# Nanobody design against UPF0102 protein TBC1_11206

## The starting interface

The starting design was a 123-residue nanobody whose three CDR loops lay against a helix and the neighbouring strands and loops of UPF0102 protein TBC1_11206, from Bacteroidota. All structures and binding outcomes here were computed, not measured. Numbering runs sequentially along each chain, without an antibody scheme.

Target: MAEHNDLGRAGEEIAAKHLRDHGYTIRDTNWRFGKDEIDIIAETDNCLVVVEVKTRTSNYFGEPEVFVNSAKQRFLVRATQAYIEKNNIEKEARFDIISVILNNTTKRVHHIEDAFYPVL

Starting design: QVQLVESGGGLVQAGGSLRLSCAASESTSGILAIGWFRQAPGPEREFVATILWRLGGRYYRNSVKGRFTISRDNAKNTVYLQMNNMKPEDTAVYYCAATRDVGLDSESDADYWGQGTQVTVSS

The two are predicted to dock like this:
């Protein structure tokens, strides 16, 4: 329980650093909406970038890096619209995934831009 | 209650262009997507294009990709459908639709409908 939360938080910190190092501005982290949250809200000059962070201790074939289930995708659309309206943002939104592999010997970051755009 | 009012329909020659407008009432709170459907003779309204209202993601029926463009003007609460290189098979009544859900690519997804505007493409 505590170890799992610590891994997730470490992954999010690594993802945020990756974004800053690559020219993104961080607007918010762990932004709550209803019963869930957006992991990272960042931006470029051209768009608002909503980032889902996936942190694991190993890279194995059981789970695709890019998978975000449809319930989470629907949440992200609703939450992002609320964020845009609350903050009067004029930019269009993009959804990214940052996959972090973190263990005693490895720290790998894989940033997938435009990873999904939920449509039903 | 969201109200949707279409305009811009009419007669155009094949290869021509038309721009449809869909004016939404001032109260668009809770609307996540606005889009266009069309109905040729027959019972089914088919999906044409959708835009995520604030996020800007755009989705098109395959047969109109590259010819039609959906856009929005937030200040006017208006969505546009620019229809270029029009074909006789584009002839239909075009309906604006809106939804409080995340997807709008099926008739059953829509919560609100406009009155429709006739588009006729002559050969």
């Amino acid at each position: 329980m505590a170890e799992h939360n610590d891994l997730g938080r470490a992954g999010e910190e690594i993802a945020a650093k990756h974004l800053r190092d690559h020219g993104y501005t961080i607007r918010d982290t762990n932004w709550r909406f209803g019963k869930d949250e957006i992991d990272i809200i960042a931006e470029t000059d051209n768009c608002l970038v909503v980032v889902e962070v996936k942190t694991r201790t190993s890279n194995y074939f059981g789970e695709p890096e890019v998978f975000v289930n449809s319930a989470k995708q629907r949440f992200l659309v609703r939450a992002t619209q609320a964020y845009i309206e609350k903050n009067n943002i004029e930019k269009e939104a993009r959804f990214d995934i940052i996959s972090v592999i973190l263990n005693n010997t490895t720290k790998r970051v894989h940033h997938i831009e435009d990873a999904f755009y939920p449509v039903l | 209650q969201v109200q949707l009012v279409e305009s811009g329909g009419g007669l155009v020659q094949a290869g021509g262009s038309l721009r449809l407008s869909c004016a939404a009432s001032e109260s668009t709170s809770g609307i996540l997507a606005i889009g266009w459907f069309r109905q040729a003779p027959g019972p089914e309204r088919e999906f044409v294009a959708t835009i995520l209202w604030r996020l800007g993601g755009r989705y098109y029926r395959n047969s109109v990709k590259g010819r039609f463009t959906i856009s929005r003007d937030n200040a006017k609460n208006t969505v546009y459908l620019q229809m270029n290189n029009m074909k006789p098979e584009d002839t239909a009544v075009y309906y604006c639709a809106a939804t409080r859900d995340v997807g709008l690519d099926s008739e059953s997804d829509a919560d609100y409908w406009g009155q429709g505007t006739q588009v006729t493409v002559s050969s």

CDR1 and CDR3 met the target helix, where binder Asp101 formed a salt bridge with target Arg78. CDR2 spanned that helix and the strand carrying target Ala93 and Phe95. Binder Arg58 and Arg72 paired with target Glu92.

## Along the helix

The first round made the replacement p.Arg54Gly in CDR2, where the arginine had packed against target Gln81 and Glu85 and formed a salt bridge with the latter. The variant was predicted to associate far less readily than the starting design. It had no reliable pose, plausibly because glycine offered neither reach nor charge.

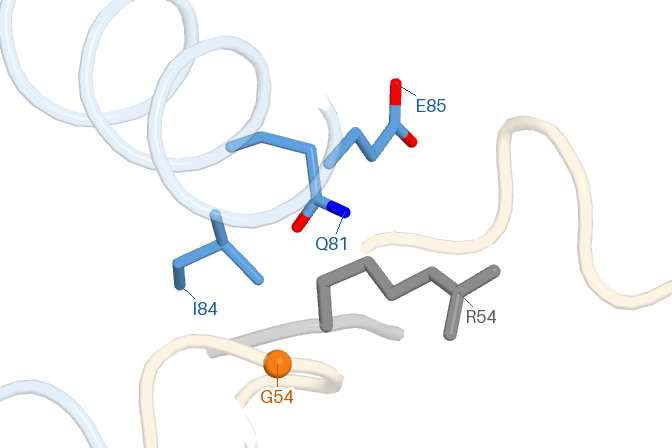
Close-up of p.Arg54Gly with target Gln81, Ile84 and Glu85, showing the old side chain in gray, the new in orange and the target in blue. The close-ups each come from a single predicted structure, whose polar contacts are dashed; a bond that most other predictions lack is treated as absent in the text.

Next came p.Leu32Ile, at a CDR1 leucine resting on target Arg78 and Gln81. Predicted binding stayed flat. Isoleucine only grazed target Val77 and Gln81, while binder Tyr59 gained a hydrogen bond to the backbone of target Pro118. Close packing at 32 seemed dispensable.

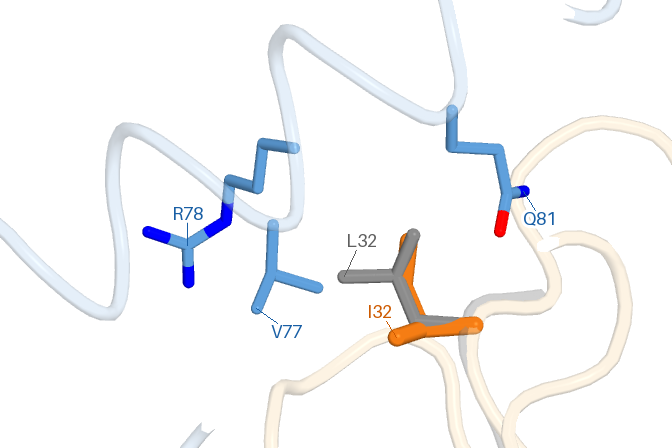
p.Leu32Ile beside target Val77, Arg78 and Gln81.

## Between helix and strand

Round 3 combined p.Leu55Met/p.Gly57Tyr/p.Tyr59Gln/p.Asp105Phe. Leu55 had sat among target Val77, Thr80, Gln81, Ile84, Ala93 and Phe95, with a backbone hydrogen bond to Ala93. Gly57 had no steady partner, Tyr59 lay on target Tyr117, and Asp105 brushed target Leu120. Modelled affinity held steady. Met55 kept most contacts, Tyr57 packed around target Phe95 and Tyr117, and Phe105 met Leu120, but Gln59 disengaged. Gains and losses may have cancelled.

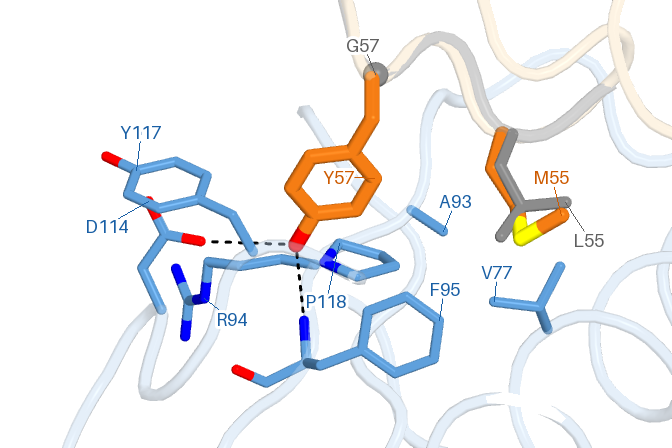
p.Leu55Met/p.Gly57Tyr with target Val77, Phe95, Asp114 and Tyr117.

Round 4 applied p.Leu32Val/p.Arg58Lys/p.Arg100Leu/p.Asp109Leu. Leu32 had rested on the helix, Arg58 paired with target Glu92, Arg100 made a backbone hydrogen bond to target Arg78, and Asp109 had no lasting contact. This variant was expected to associate far less readily than the running best. No convincing pose emerged, and no single replacement could be blamed.

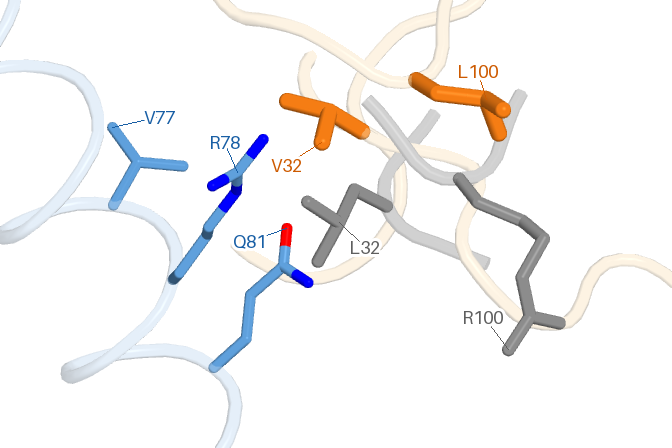
p.Leu32Val/p.Arg100Leu near target Val77, Arg78 and Gln81.

In round 5, p.Leu55Ile/p.Asp105Leu changed the leucine between helix and strand and the CDR3 aspartate skimming target Leu120. Predicted binding went up, making this the running best. Ile55 retained target Val77, Thr80, Phe95 and the backbone bond to Ala93, but packed less widely, and Leu105 had no steady partner. The contacts did not explain the gain.

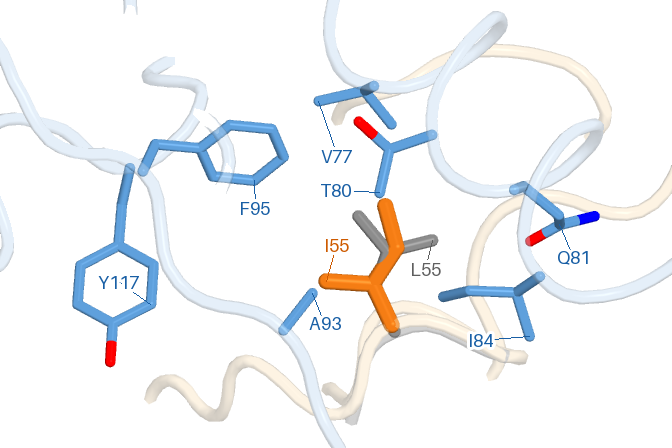
p.Leu55Ile among target Val77, Thr80, Ala93 and Phe95.

## CDR3 and the target's tail

The replacement p.Leu104Tyr enlarged a CDR3 residue that had only grazed target Leu120. Computed affinity went down. Tyrosine packed on Leu120, but binder Leu32 and Arg100 lost contacts with target Arg78, and binder Arg54 lost a backbone hydrogen bond to target Gln81. The ring may have shifted the binder on the helix.

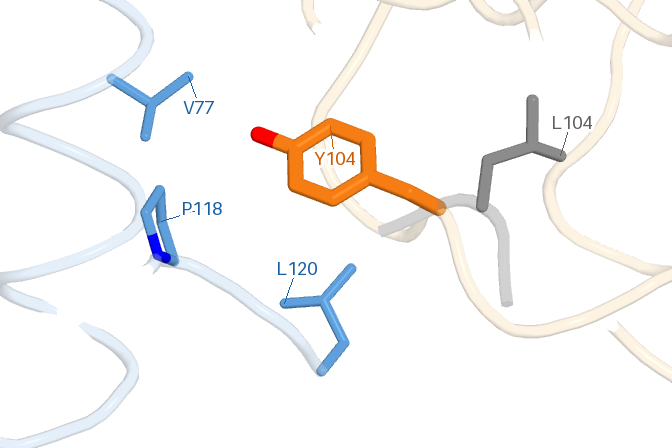
p.Leu104Tyr with target Val77, Pro118 and Leu120.

## The CDR2 loop

Round 7 tested p.Arg54Ser, at the arginine contacting target Gln81 and Glu85. The variant was predicted to associate far less readily than the running best. Serine packed on target Gln81 and Ile84 and hydrogen-bonded to Glu85, without a salt bridge. As with glycine, a short, neutral residue apparently could not substitute for arginine.

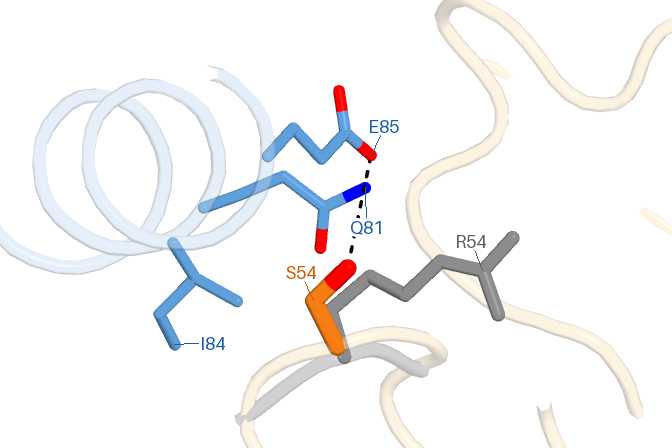
p.Arg54Ser facing target Gln81, Ile84 and Glu85.

Then p.Gly56Phe put a ring where glycine had lightly touched target Glu92. Predicted binding dropped sharply, and no pose was dependable. The loop may have lacked room here, or needed glycine's backbone flexibility.

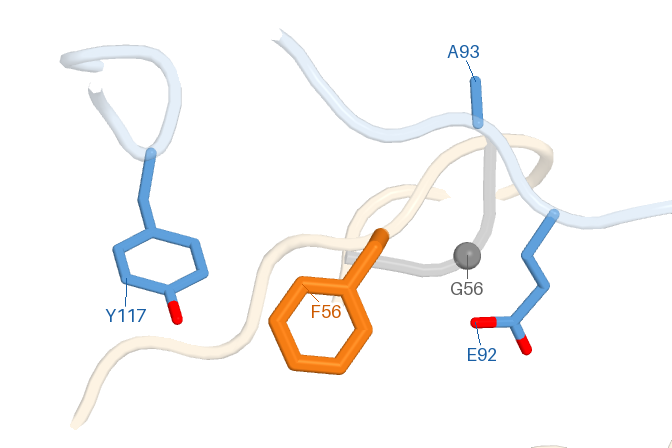
p.Gly56Phe near target Glu92, Ala93 and Tyr117.

Round 9 made p.Gly57Phe, at a glycine without steady target contact. Modelled affinity went up, and the variant became the running best. The ring packed on target Ala93, Phe95, Tyr117 and Pro118, probably covering a vacant hydrophobic patch, and binder Leu52 gained target Val77 and Leu120. Binder Arg54 lost its salt bridge, so that pairing alone was unlikely to explain arginine's value.

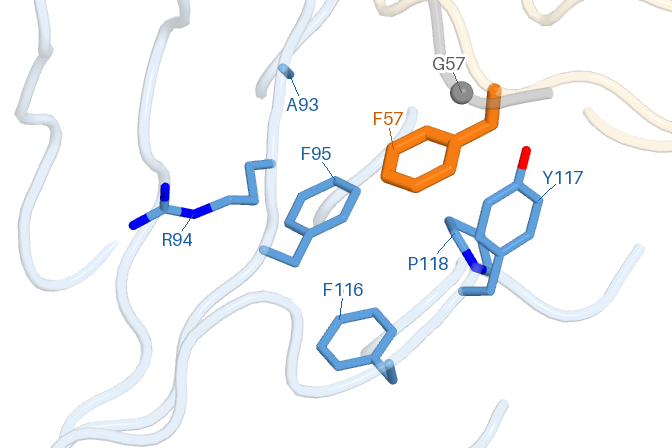
p.Gly57Phe with target Ala93, Phe95, Tyr117 and Pro118.

Round 10 introduced p.Leu52Asn/p.Trp53Tyr/p.Phe57Leu/p.Tyr59Arg. Leu52 had touched target Val77 and Leu120, Trp53 grazed target Gln81, and Phe57 covered the patch around target Phe95. Tyr59 packed on target Tyr117 and Leu120 and hydrogen-bonded to the Pro118 backbone. The variant was expected to associate far less readily than the running best and had no trustworthy pose. Losing so much hydrophobic packing at once was a plausible cause.

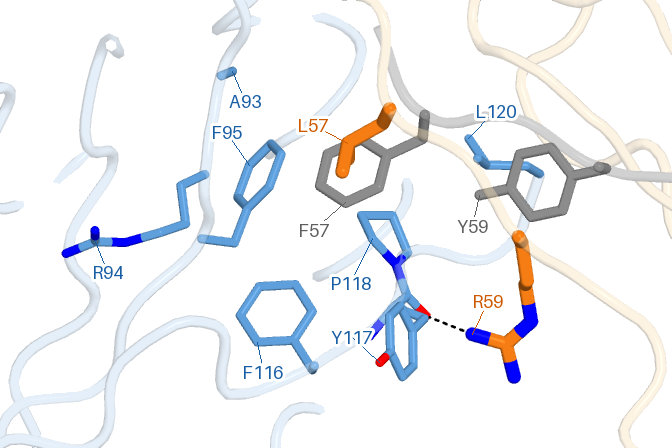
p.Phe57Leu/p.Tyr59Arg with target Phe95, Tyr117, Pro118 and Leu120.

Round 11 brought p.Leu32His/p.Gly56Lys/p.Tyr59Gly/p.Leu105Tyr. Leu32 had lain on the helix, Gly56 beside target Glu92, Tyr59 along the target's tail, and Leu105, by now, on target Leu120. Predicted binding fell steeply, leaving no credible pose. Replacing Gly56 was again suspect, though not isolated here.

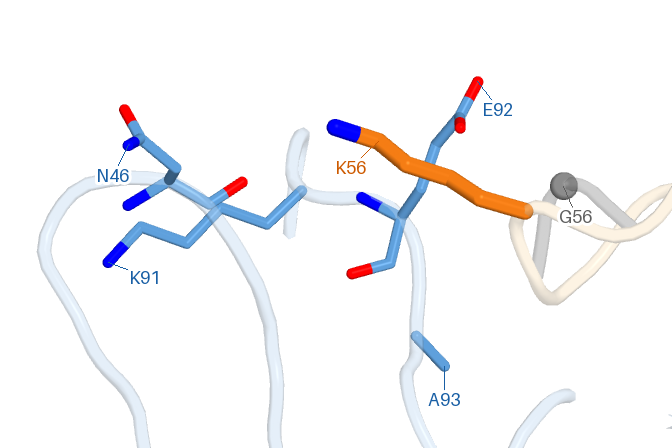
p.Gly56Lys laid onto the earlier design's pose, near target Lys91, Glu92 and Ala93.

With p.Phe57Trp/p.Leu105Ser, round 12 altered the ring on target Phe95 and the leucine on target Leu120. Computed affinity went down markedly. Trp57 hydrogen-bonded to the target Ala93 backbone and reached Phe116, and Ser105 still touched Leu120. However, binder Leu52 lost target Val77 and Leu120, and binder Ile55 lost target Ile84. The larger ring may have displaced its neighbours, although the serine could also have contributed.

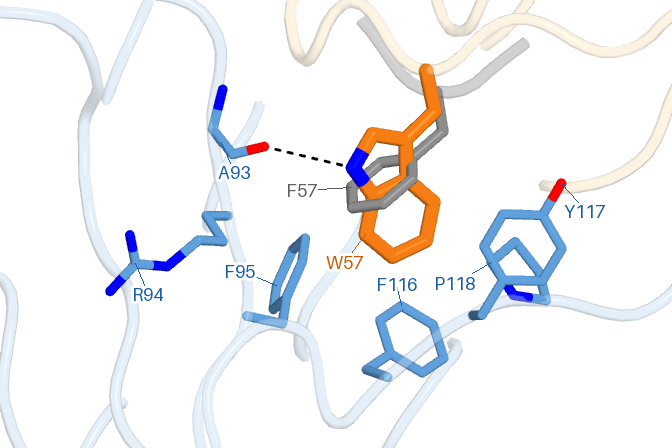
p.Phe57Trp with target Ala93, Phe95, Phe116 and Tyr117.

## CDR1 and the hydrophobic surface

The replacement p.Ser29Arg changed a CDR1 serine at the edge of target Glu85. The variant was predicted to associate about as readily as the running best. Binder Arg54 regained its backbone bond to target Gln81, but Arg29 merely brushed Glu85, apparently too peripheral to form a salt bridge.

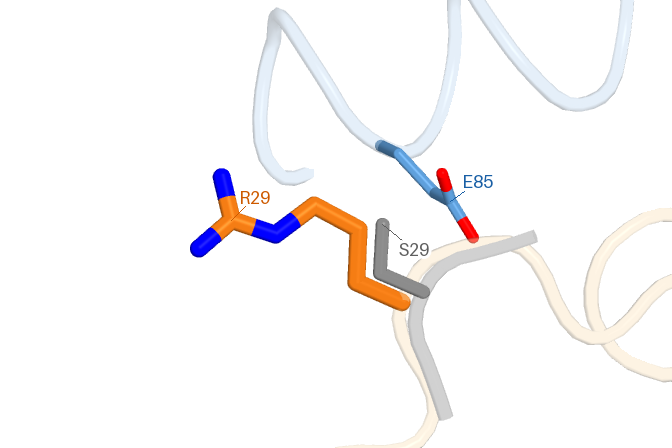
p.Ser29Arg beside target Glu85.

Round 14 combined p.Ser29Arg/p.Leu32Ile/p.Leu52Tyr/p.Ile55Leu. Ser29 had skirted target Glu85, Leu32 lay on target Arg78 and Gln81, Leu52 touched target Val77 and Leu120, and Ile55 sat between helix and strand. Predicted binding went up, and all the replacements were carried forward. Tyr52 kept leucine's partners, added target Pro118 and hydrogen-bonded to the Val119 backbone, while binder Phe47 and Thr50 joined it on Leu120. Arg29 stayed peripheral, Ile32 kept Gln81, and Leu55 matched isoleucine's contacts. Tyrosine's reach and hydroxyl offered a plausible explanation, but it was never tested alone.

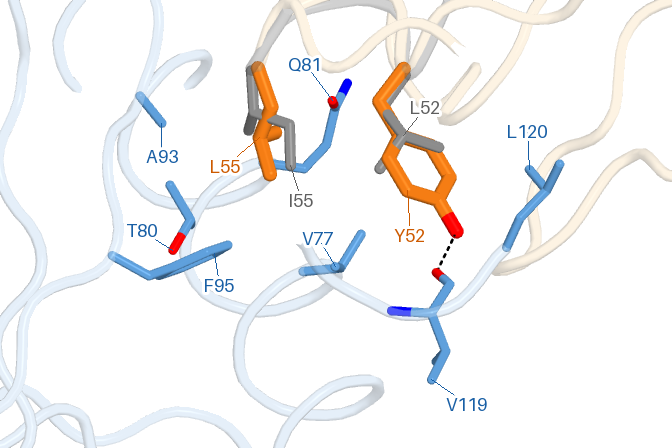
p.Ile55Leu/p.Leu52Tyr with target Val77, Phe95, Val119 and Leu120.

Round 15 applied p.Phe57Tyr/p.Gly103Lys to the ring on target Phe95 and a CDR3 glycine grazing target Leu120. Modelled affinity went down. Tyr57 hydrogen-bonded to the Phe95 backbone but stopped packing on target Ala93. Lys103 met Leu120 while binder Phe47 left it, and binder Leu55 lost target Ile84. Either replacement could have disturbed the packing.

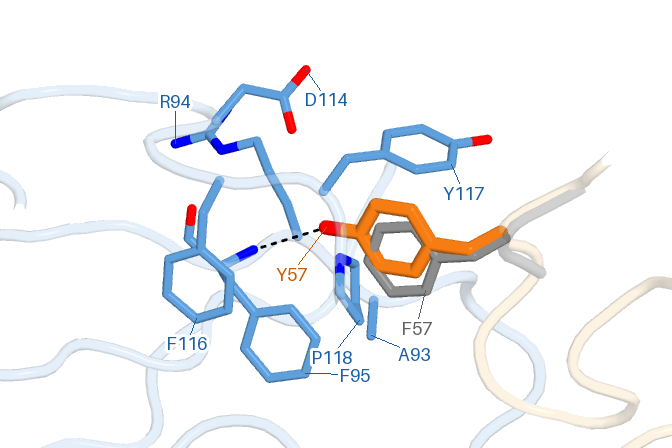
p.Phe57Tyr with target Ala93, Phe95, Tyr117 and Pro118.

## The whole interface

The best design came from round 14 and carried p.Ser29Arg/p.Leu32Ile/p.Leu52Tyr/p.Gly57Phe/p.Asp105Leu. It had a confidently modelled interface and was predicted to bind far better than the start.

Final design: QVQLVESGGGLVQAGGSLRLSCAASESTRGIIAIGWFRQAPGPEREFVATIYWRLGFRYYRNSVKGRFTISRDNAKNTVYLQMNNMKPEDTAVYYCAATRDVGLLSESDADYWGQGTQVTVSS

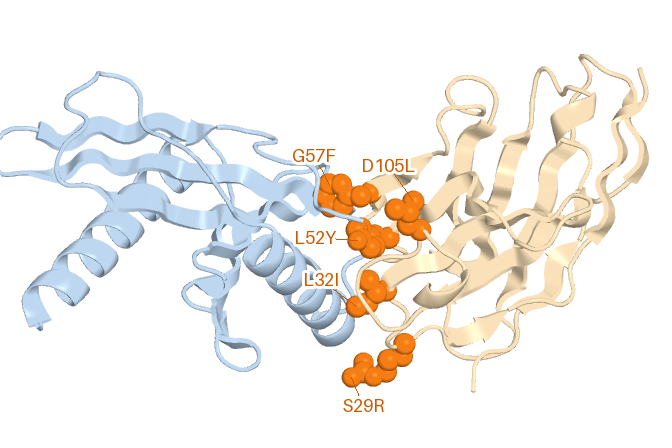
The final complex, with the target pale blue, the binder pale orange and side chains differing from the start as orange spheres.

The predictions favored an interface centred on CDR2: an aliphatic residue at binder position 55 between target Val77 and Phe95, phenylalanine at 57 against target Phe95 and Tyr117, and tyrosines at 52 and 59 packing on the target's tail and hydrogen-bonding to its backbone. The best design also kept Arg54 along the helix, Leu105 on target Leu120, and salt bridges from Arg58 and Arg72 to target Glu92 and from Asp101 to target Arg78.

The predictions disfavored short residues at binder position 54, bulk at 56 and tyrosine at 104. Tryptophan or tyrosine in place of Phe57 also fared worse, though only in combinations. Added contacts tended not to help when established packing was lost nearby.